Scientist: The target is the damage-inducible protein DinB from Bacillales: MSLKTFEHAAWANRQIFELLQQGNEPAEKPLVLFGHVLAAEQIWLARINGEDASAFPIWPEYSLEKCEELMQQNMSGYQLLFARLKAVDFNEKIAYPNSKGNLFHTAINDILTHVSLHGSYHRGQIASLIRQGGGTPINTDYIAFVRQLE

The starting design is a 66-residue minibinder: MRKLSAEEIDELVEAYLRAYASASFGRRFSGRFRENVREAIRNMIERGDEEAFEAFLEFARKNLKK

A model of the two together, with the target as the first chain:
């Protein structure tokens, strides 16, 4: 997993935030999904960093303002993670419990892959909901991100 | 990029943790997390990655007054 996939996620989240900020959001479902994307990023980062993630809600009902704060925190936190990790560190397994207390061990590389795929999955749901509500969604696919770097 | 003293780096680590805690329910952070932040700062300085370091400072400066 590369820094570029994180840069994509940060860019994609900013696109969603700006779309929701424009006030063309008649229902709260896109906002709840966006909060969930950001909450998952927070939870997984805390686990990688050896912090207790049990207090973080998985499905928060954050305001857009709280989402902006968390989005910026997550961007900074993952940027620092990539600044410290060496190639060998991506194979390190992180121990963490699920909500039932079952213990899992997952390599950092697999966690980062999950965070990227999970974000893209839910941003697709957001795009679908926006279109169903009569809005115009924005394309947040990885390849769209890469193309605008040209 | 200029060298920073160990004391200057420690101050930046704590400022970062304060800024980071505002969205993290004010939770205390482990010694491992502090060392992870310190290592990231040292790596940015060693590599001369001014863009990354300035972004870090922008985030950390939100709470330097505490």
């Amino acid at each position: 997993m590369s820094l570029k996939t994180f840069e994509h996620a940060a860019w994609a989240n900013r696109q969603i935030f700006e779309l929701l900020q424009q006030g063309n959001e008649p229902a709260e479902k896109p906002l709840v999904l966006f909060g969930h994307v950001l909450a998952a990023e927070q939870i997984w980062l805390a686990r990688i960093n050896g912090e207790d993630a049990s207090a973080f809600p998985i499905w928060p009902e954050y305001s857009l303002e709280k989402c902006e704060e968390l989005m910026q925190q997550n961007m900074s936190g993952y940027q620092l993670l990539f600044a410290r990790l060496k190639a060998v560190d991506f194979n390190e397994k992180i121990a963490y419990p699920n909500s039932k207390g079952n213990l899992f061990h997952t390599a950092i590389n697999d966690i980062l892959t999950h965070v990227s795929l999970h974000g893209s999955y839910h941003r697709g749901q957001i795009a679908s909901l926006i279109r169903q509500g009569g809005g115009t969604p924005i394309n947040t696919d990885y390849i769209a991100f890469v193309r605008q770097l040209e | 990029m200029r060298k920073l003293s160990a004391e200057e780096i420690d101050e930046l680590v704590e400022a970062y943790l304060r800024a980071y805690a505002s969205a993290s329910f004010g939770r205390r952070f482990s010694g491992r997390f502090r060392e992870n932040v310190r290592e990231a700062i040292r790596n940015m300085i060693e590599r001369g990655d001014e863009e990354a370091f300035e972004a870090f400072l922008e985030f950390a400066r939100k709470n330097l007054k505490k």

Where does it sit?

Colleague: Its three helices meet the target's helical stretch from Glu69 to Arg84, while a loop reaches toward target Glu51 and Phe56. Every structure and binding change here is computed, not measured.

Scientist: Do binder mutations Ala23 to Asn, Asn36 to Ser and Met44 to Asn cost us anything in binding?

Colleague: Yes, predicted binding drops. Ala23, in helix 1, fits against target Glu69 and Gln73. In helix 2, Asn36 touches target Arg84, and Met44 covers Leu80 and Ala83. The candidate has no reliable placement. Losing nonpolar contact may matter, but the three effects cannot be separated.

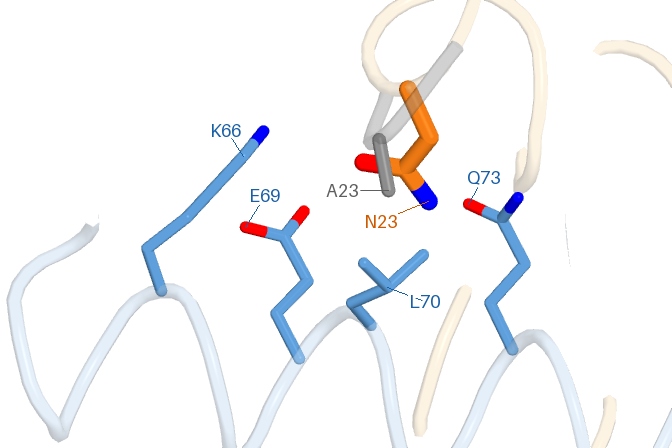
Ala23 to Asn on the earlier pose near target Glu69 and Gln73, with old side chain gray, new orange and target residues blue. Dashes in these pictures mark polar contacts in a single prediction; the text goes by what most predictions agree on, which may be fewer bonds.

Scientist: Characterise the effect of Tyr20 to Gln.

Colleague: Favourable: modelled binding improves. In helix 1, the tyrosine only rests on target Gln73. Glutamine keeps that contact and hydrogen-bonds to its backbone, so a flexible amide may suit this polar spot better. Binder Ala19 and Ser22 also gain bonds to Gln73, though Ser24 loses its own. This becomes the current lead.

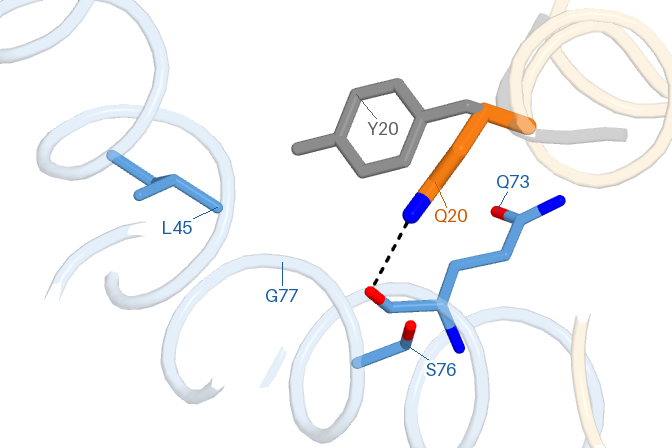
Tyr20 to Gln beside target Gln73, Ser76 and Gly77.

Scientist: Are Ser22 to Ile, Phe56 to His and Phe59 to Tyr likely to hurt the interaction?

Colleague: Yes, badly, in the prediction. Ser22 hydrogen-bonds to target Glu69 and Gln73, which an isoleucine side chain cannot do. In helix 3, binder Phe56 lies on target Leu80, and Phe59 on Gln72, Gln73 and Ser76. No dependable pose emerges, and no single mutation can be blamed.

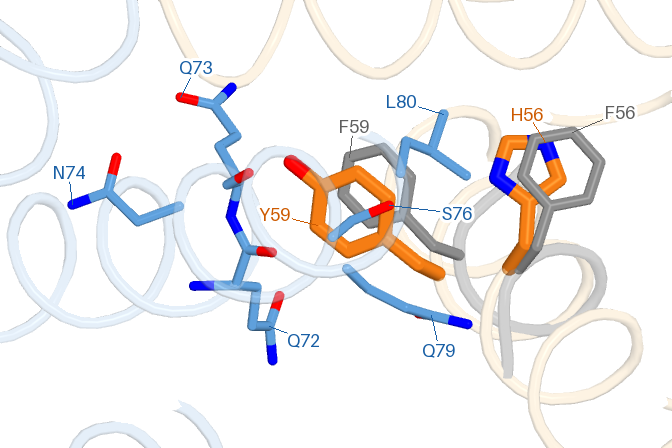
Phe59 to Tyr and Phe56 to His on the earlier pose, near target Gln72, Ser76 and Leu80.

Scientist: If the current lead acquires Ala40 to Val, Asn43 to Gly and Phe59 to His, which way would binding move?

Colleague: Sharply downward, by prediction, with the docking left uncertain. Ala40 sits against target Leu80, where valine may crowd. Glycine removes Asn43's hydrogen bond to the target's Ala83 backbone and could loosen helix 2. Histidine offers a smaller, more polar ring at 59.

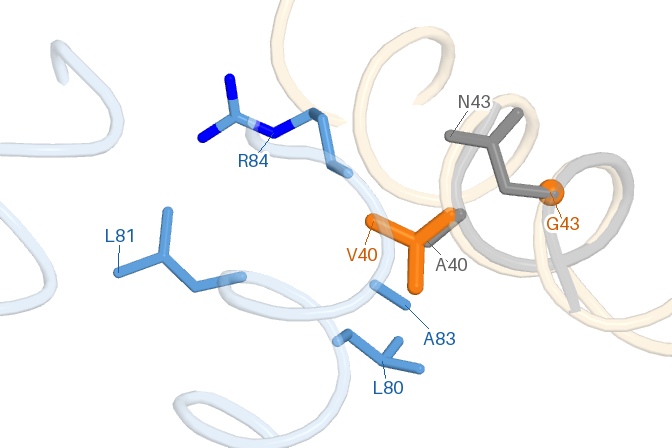
Ala40 to Val and Asn43 to Gly on the earlier pose, near target Leu80, Ala83 and Arg84.

Scientist: Should Gln20 to Phe, Phe25 to Gly and Arg28 to Lys go into affinity maturation?

Colleague: No, they are expected to undermine binding severely, and the model cannot place the candidate with confidence. Phenylalanine cannot make Gln20's hydrogen bond. Glycine strips out a loop ring that touches target Tyr62, Glu69, Leu70 and Gln73. Arg28 only grazes target Glu51, so I suspect the other two.

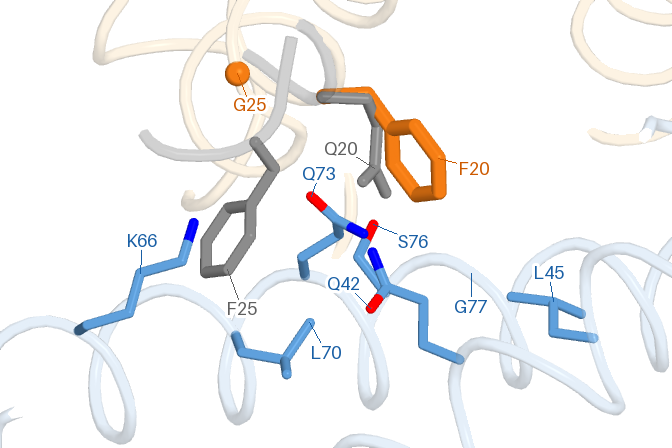
Phe25 to Gly and Gln20 to Phe near target Leu70, Gln73 and Ser76.

Scientist: Do Ala52 to Val, Phe53 to Leu and Phe59 to Leu weaken or strengthen the grip?

Colleague: They greatly weaken the predicted grip, leaving no trustworthy pose. All lie in helix 3. Ala52 bonds through its backbone to target Gln79, which Phe53 just brushes. Leucine at 59 may cover the target less well than a flat ring, though that is not isolated.

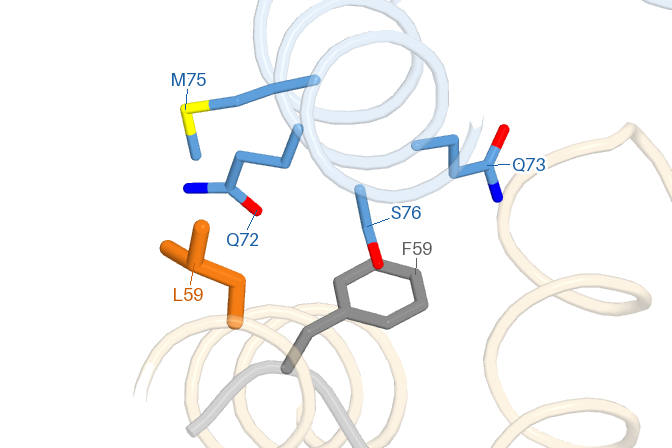
Phe59 to Leu on the earlier pose, near target Gln72, Gln73 and Ser76.

Scientist: Does Val13 to Ala cost us anything?

Colleague: Yes, computed binding falls. Neither side chain at this helix 1 position has steady target contact. Elsewhere, binder Tyr16 gains packing on target Ser76 and Phe33 loses it on Glu51. That explains little; valine may support the binder's own fold.

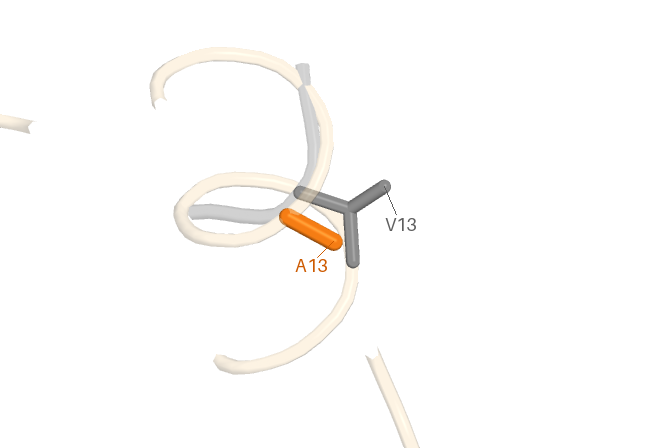
Val13 to Ala, with no target residue close enough to draw.

Scientist: What is the effect of Phe25 to Tyr, Phe29 to Ile and Ala40 to Asp?

Colleague: Very unfavourable in the model, which finds no convincing pose. In the loop, position 25 gains a hydroxyl, and 29 loses a ring that skims target Glu51. Aspartate at 40 would put a charge against the target's nonpolar Leu80, a plausible but unproven cause.

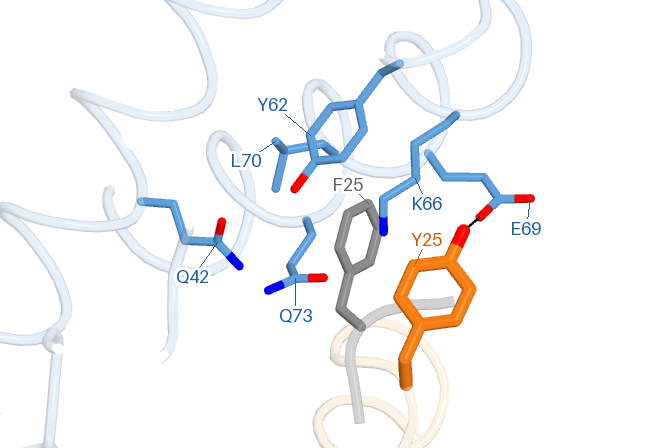
Phe25 to Tyr near target Tyr62, Glu69, Leu70 and Gln73.

Scientist: Would Tyr16 to Ser, Gln20 to His and Phe56 to Val hurt the interaction?

Colleague: Yes, heavily, the prediction says, and the binding position is unresolved. Binder Tyr16 and Phe56 both press on target Leu80, so shrinking them probably uncovers it from two sides. Histidine may also miss Gln20's bond to the target backbone.

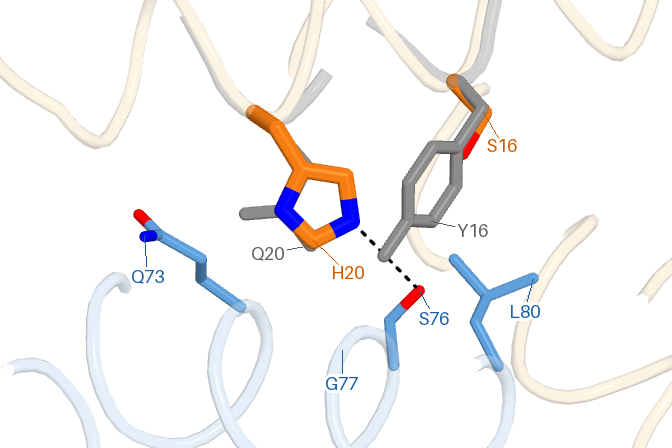
Gln20 to His and Tyr16 to Ser near target Gln73, Ser76 and Leu80.

Scientist: Suppose we add Arg28 to Lys, Phe29 to Tyr and Ala52 to Leu. Where does binding go?

Colleague: Upward, the model suggests. Both loop positions still barely reach target Glu51. Leu52 trades alanine's backbone bond to target Gln79 for packing against it, perhaps because the longer side chain covers more surface. Credit is shared, and all three enter the current lead.

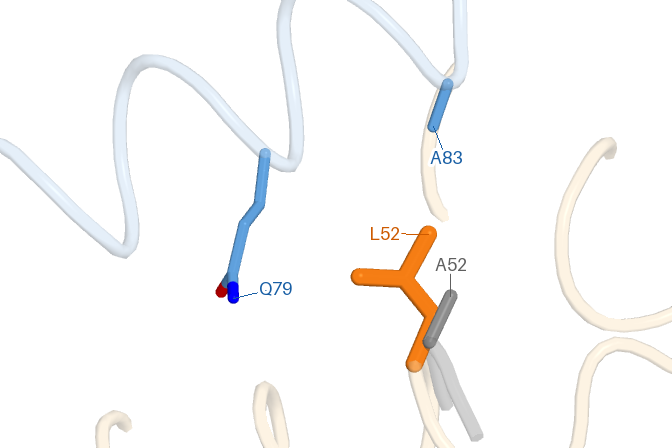
Ala52 to Leu beside target Gln79 and Ala83.

Scientist: Should Ser22 to Lys, Arg27 to Tyr and Gly48 to Asn go into the maturation round?

Colleague: Optional; predicted binding is about the same. Arg27, in the loop, hardly meets target Phe56, whereas tyrosine lies across Glu51, Asp52, Ala55 and Phe56 and adds hydrogen bonds. Lys22 gives up serine's bonds to target Glu69 and Gln73 for a backbone bond to Lys66. Position 48 makes no lasting contact. Gains and losses may cancel, and the current lead stays.

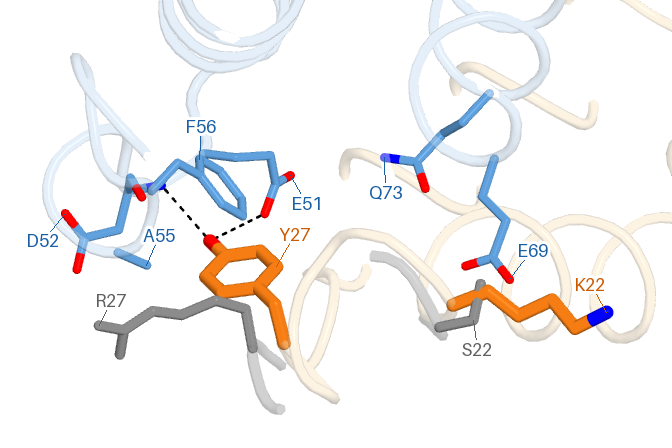
Arg27 to Tyr and Ser22 to Lys near target Glu51, Phe56, Glu69 and Gln73.

Scientist: Does Ile9 to Val weaken or strengthen the grip?

Colleague: Neither; the modelled grip is essentially unchanged. This trims one carbon from a helix 1 residue with no steady target contact. Binder Phe25 loses its touch on target Tyr62 without evident cost. We keep Ile9.

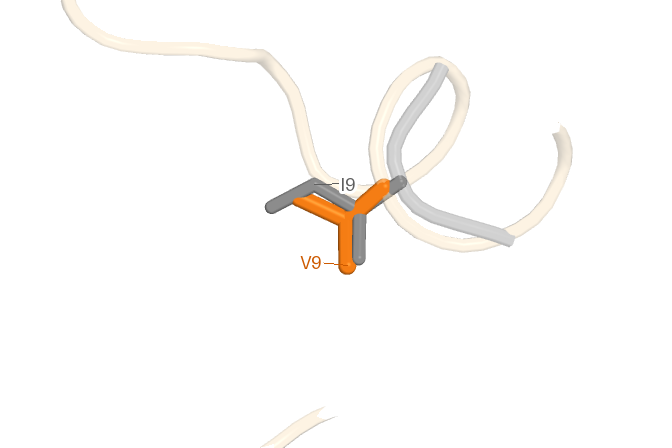
Ile9 to Val, with no target residue near enough to show.

Scientist: Do Phe59 to Tyr, Ala60 to Leu and Lys62 to Arg cost any binding?

Colleague: No, predicted binding rises. In helix 3, Tyr59 preserves the packing on target Gln72, Gln73 and Ser76. Position 60 stays off the target, and Arg62 loses lysine's bond to Gln72. Binder Tyr16 and Asn43 gain hydrogen bonds, while Gln20 and Ser30 each lose one. These contacts don't clearly explain the gain, but they show Tyr59 fits despite its earlier combination. All three join the current lead.

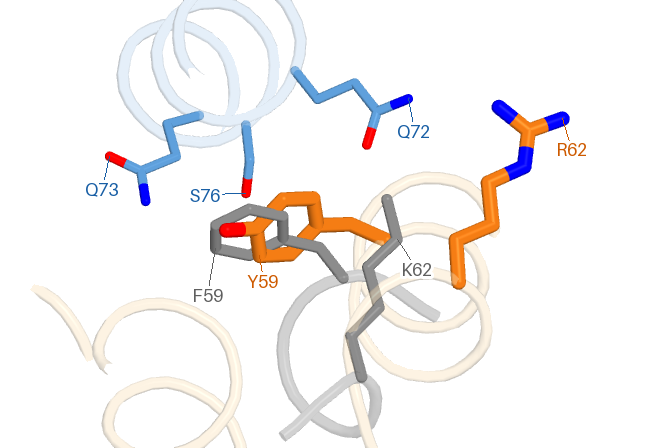
Phe59 to Tyr and Lys62 to Arg near target Gln72, Gln73 and Ser76.

Scientist: Characterise Arg27 to His, Arg32 to Ser and Ala40 to Trp.

Colleague: Strongly unfavourable by computation, with no credible pose. In the current lead, Arg27 forms a salt bridge with target Glu51, and Arg32, in helix 2, bonds to the Gly50 backbone. Shorter replacements may reach neither, and tryptophan is probably too bulky against target Leu80.

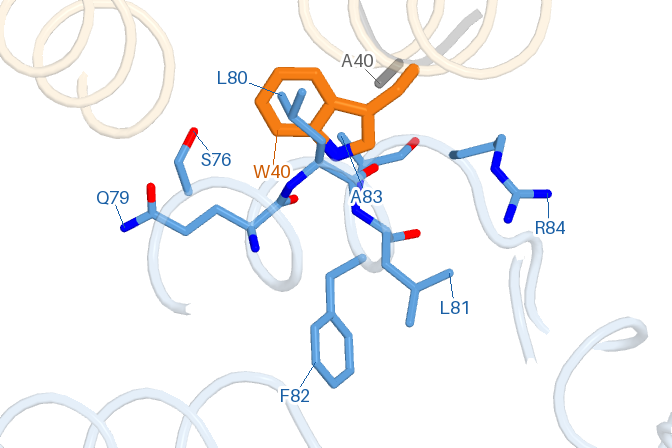
Ala40 to Trp on the earlier pose, near target Leu80, Ala83 and Arg84.

Scientist: Is Arg27 to Tyr alone likely to hurt?

Colleague: No, it is predicted to help. The salt bridge goes, but tyrosine hydrogen-bonds to target Glu51 and the Asp52 backbone, and packs on both plus Ala55 and Phe56. A ring with a polar tip seems to suit this mixed surface, even as binder Phe25 loses several contacts. Its earlier companions may have masked the benefit, although the background also differed. It enters the current lead.

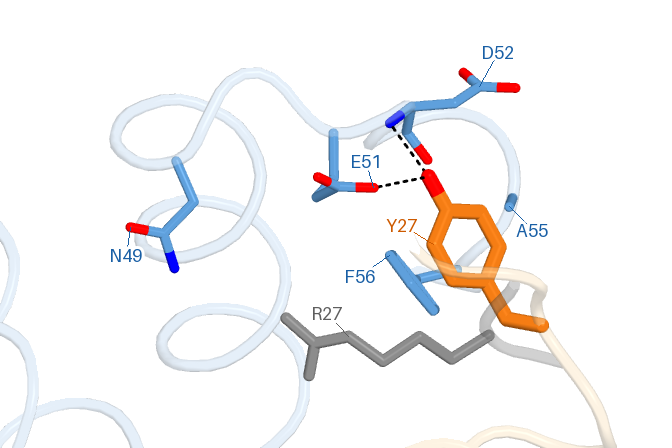
Arg27 to Tyr against target Glu51, Asp52, Ala55 and Phe56.

Scientist: With Ser30 to Glu, Phe33 to Ser and Leu52 to Gln, which way would binding move?

Colleague: Far downward, in the model. Ser30's bonds to target Glu51 vanish, perhaps because the two glutamates repel. Ser33 bonds to Glu51 but forfeits the ring's packing on it and Asn49. Gln52 leaves target Gln79 and merely brushes Leu3. Binder Tyr16 also loses its hold on target Ser76 and Gly77.

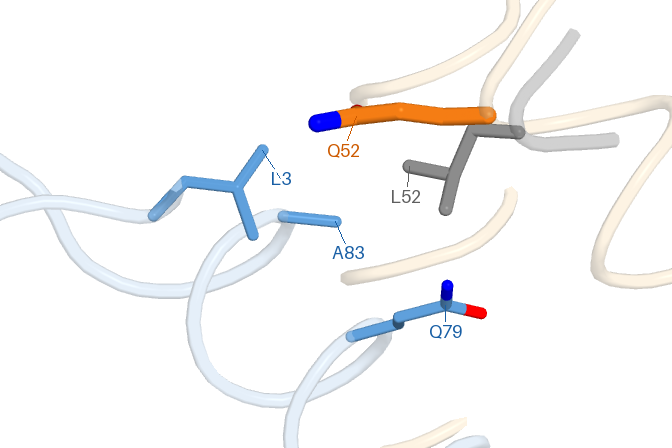
Leu52 to Gln near target Leu3, Gln79 and Ala83.

Scientist: Which design is best overall?

Colleague: The current lead, predicted to bind far better than the start, with a confident interface: MRKLSAEEIDELVEAYLRAQASASFGYKYSGRFRENVREAIRNMIERGDEELFEAFLEYLRRNLKK

It carries Tyr20 to Gln, Arg27 to Tyr, Arg28 to Lys, Phe29 to Tyr, Ala52 to Leu, Phe59 to Tyr, Ala60 to Leu and Lys62 to Arg.

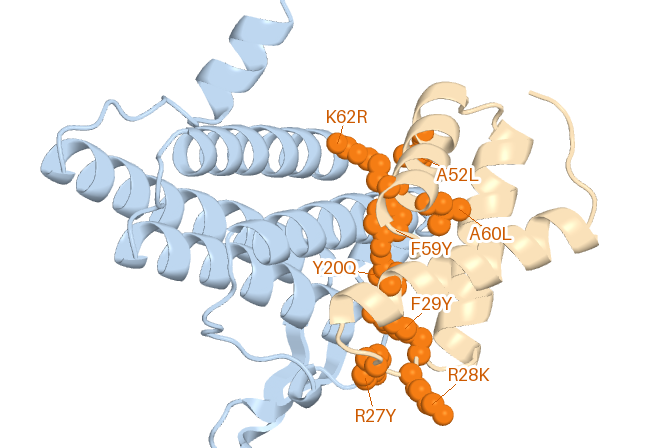
The final complex, target pale blue and binder pale orange, with side chains changed from the start as orange spheres.

Scientist: So what does this target want from a binder?

Colleague: The predictions favor nonpolar cover for target Leu80, from binder Tyr16, Val37, a small Ala40 and Phe56, with Leu52 on neighbouring Gln79. Around target Gln73, they favor hydrogen-bonding side chains at binder positions 20, 24 and 29, beside an aromatic ring at 59. The target's Glu51 loop suits Tyr27, Ser30 and Phe33, while binder Phe25 meets target Tyr62 and Lys66, and Asn43 and Arg47 bond to the Ala83 backbone.

They disfavor bulk or charge at 40, an acid at 30 and shrinking the interface rings, although those lessons come from combined mutations. Trimming Val13 is disfavored on its own. Binder Arg62 also ends up near the like-charged target Arg14, a possible liability.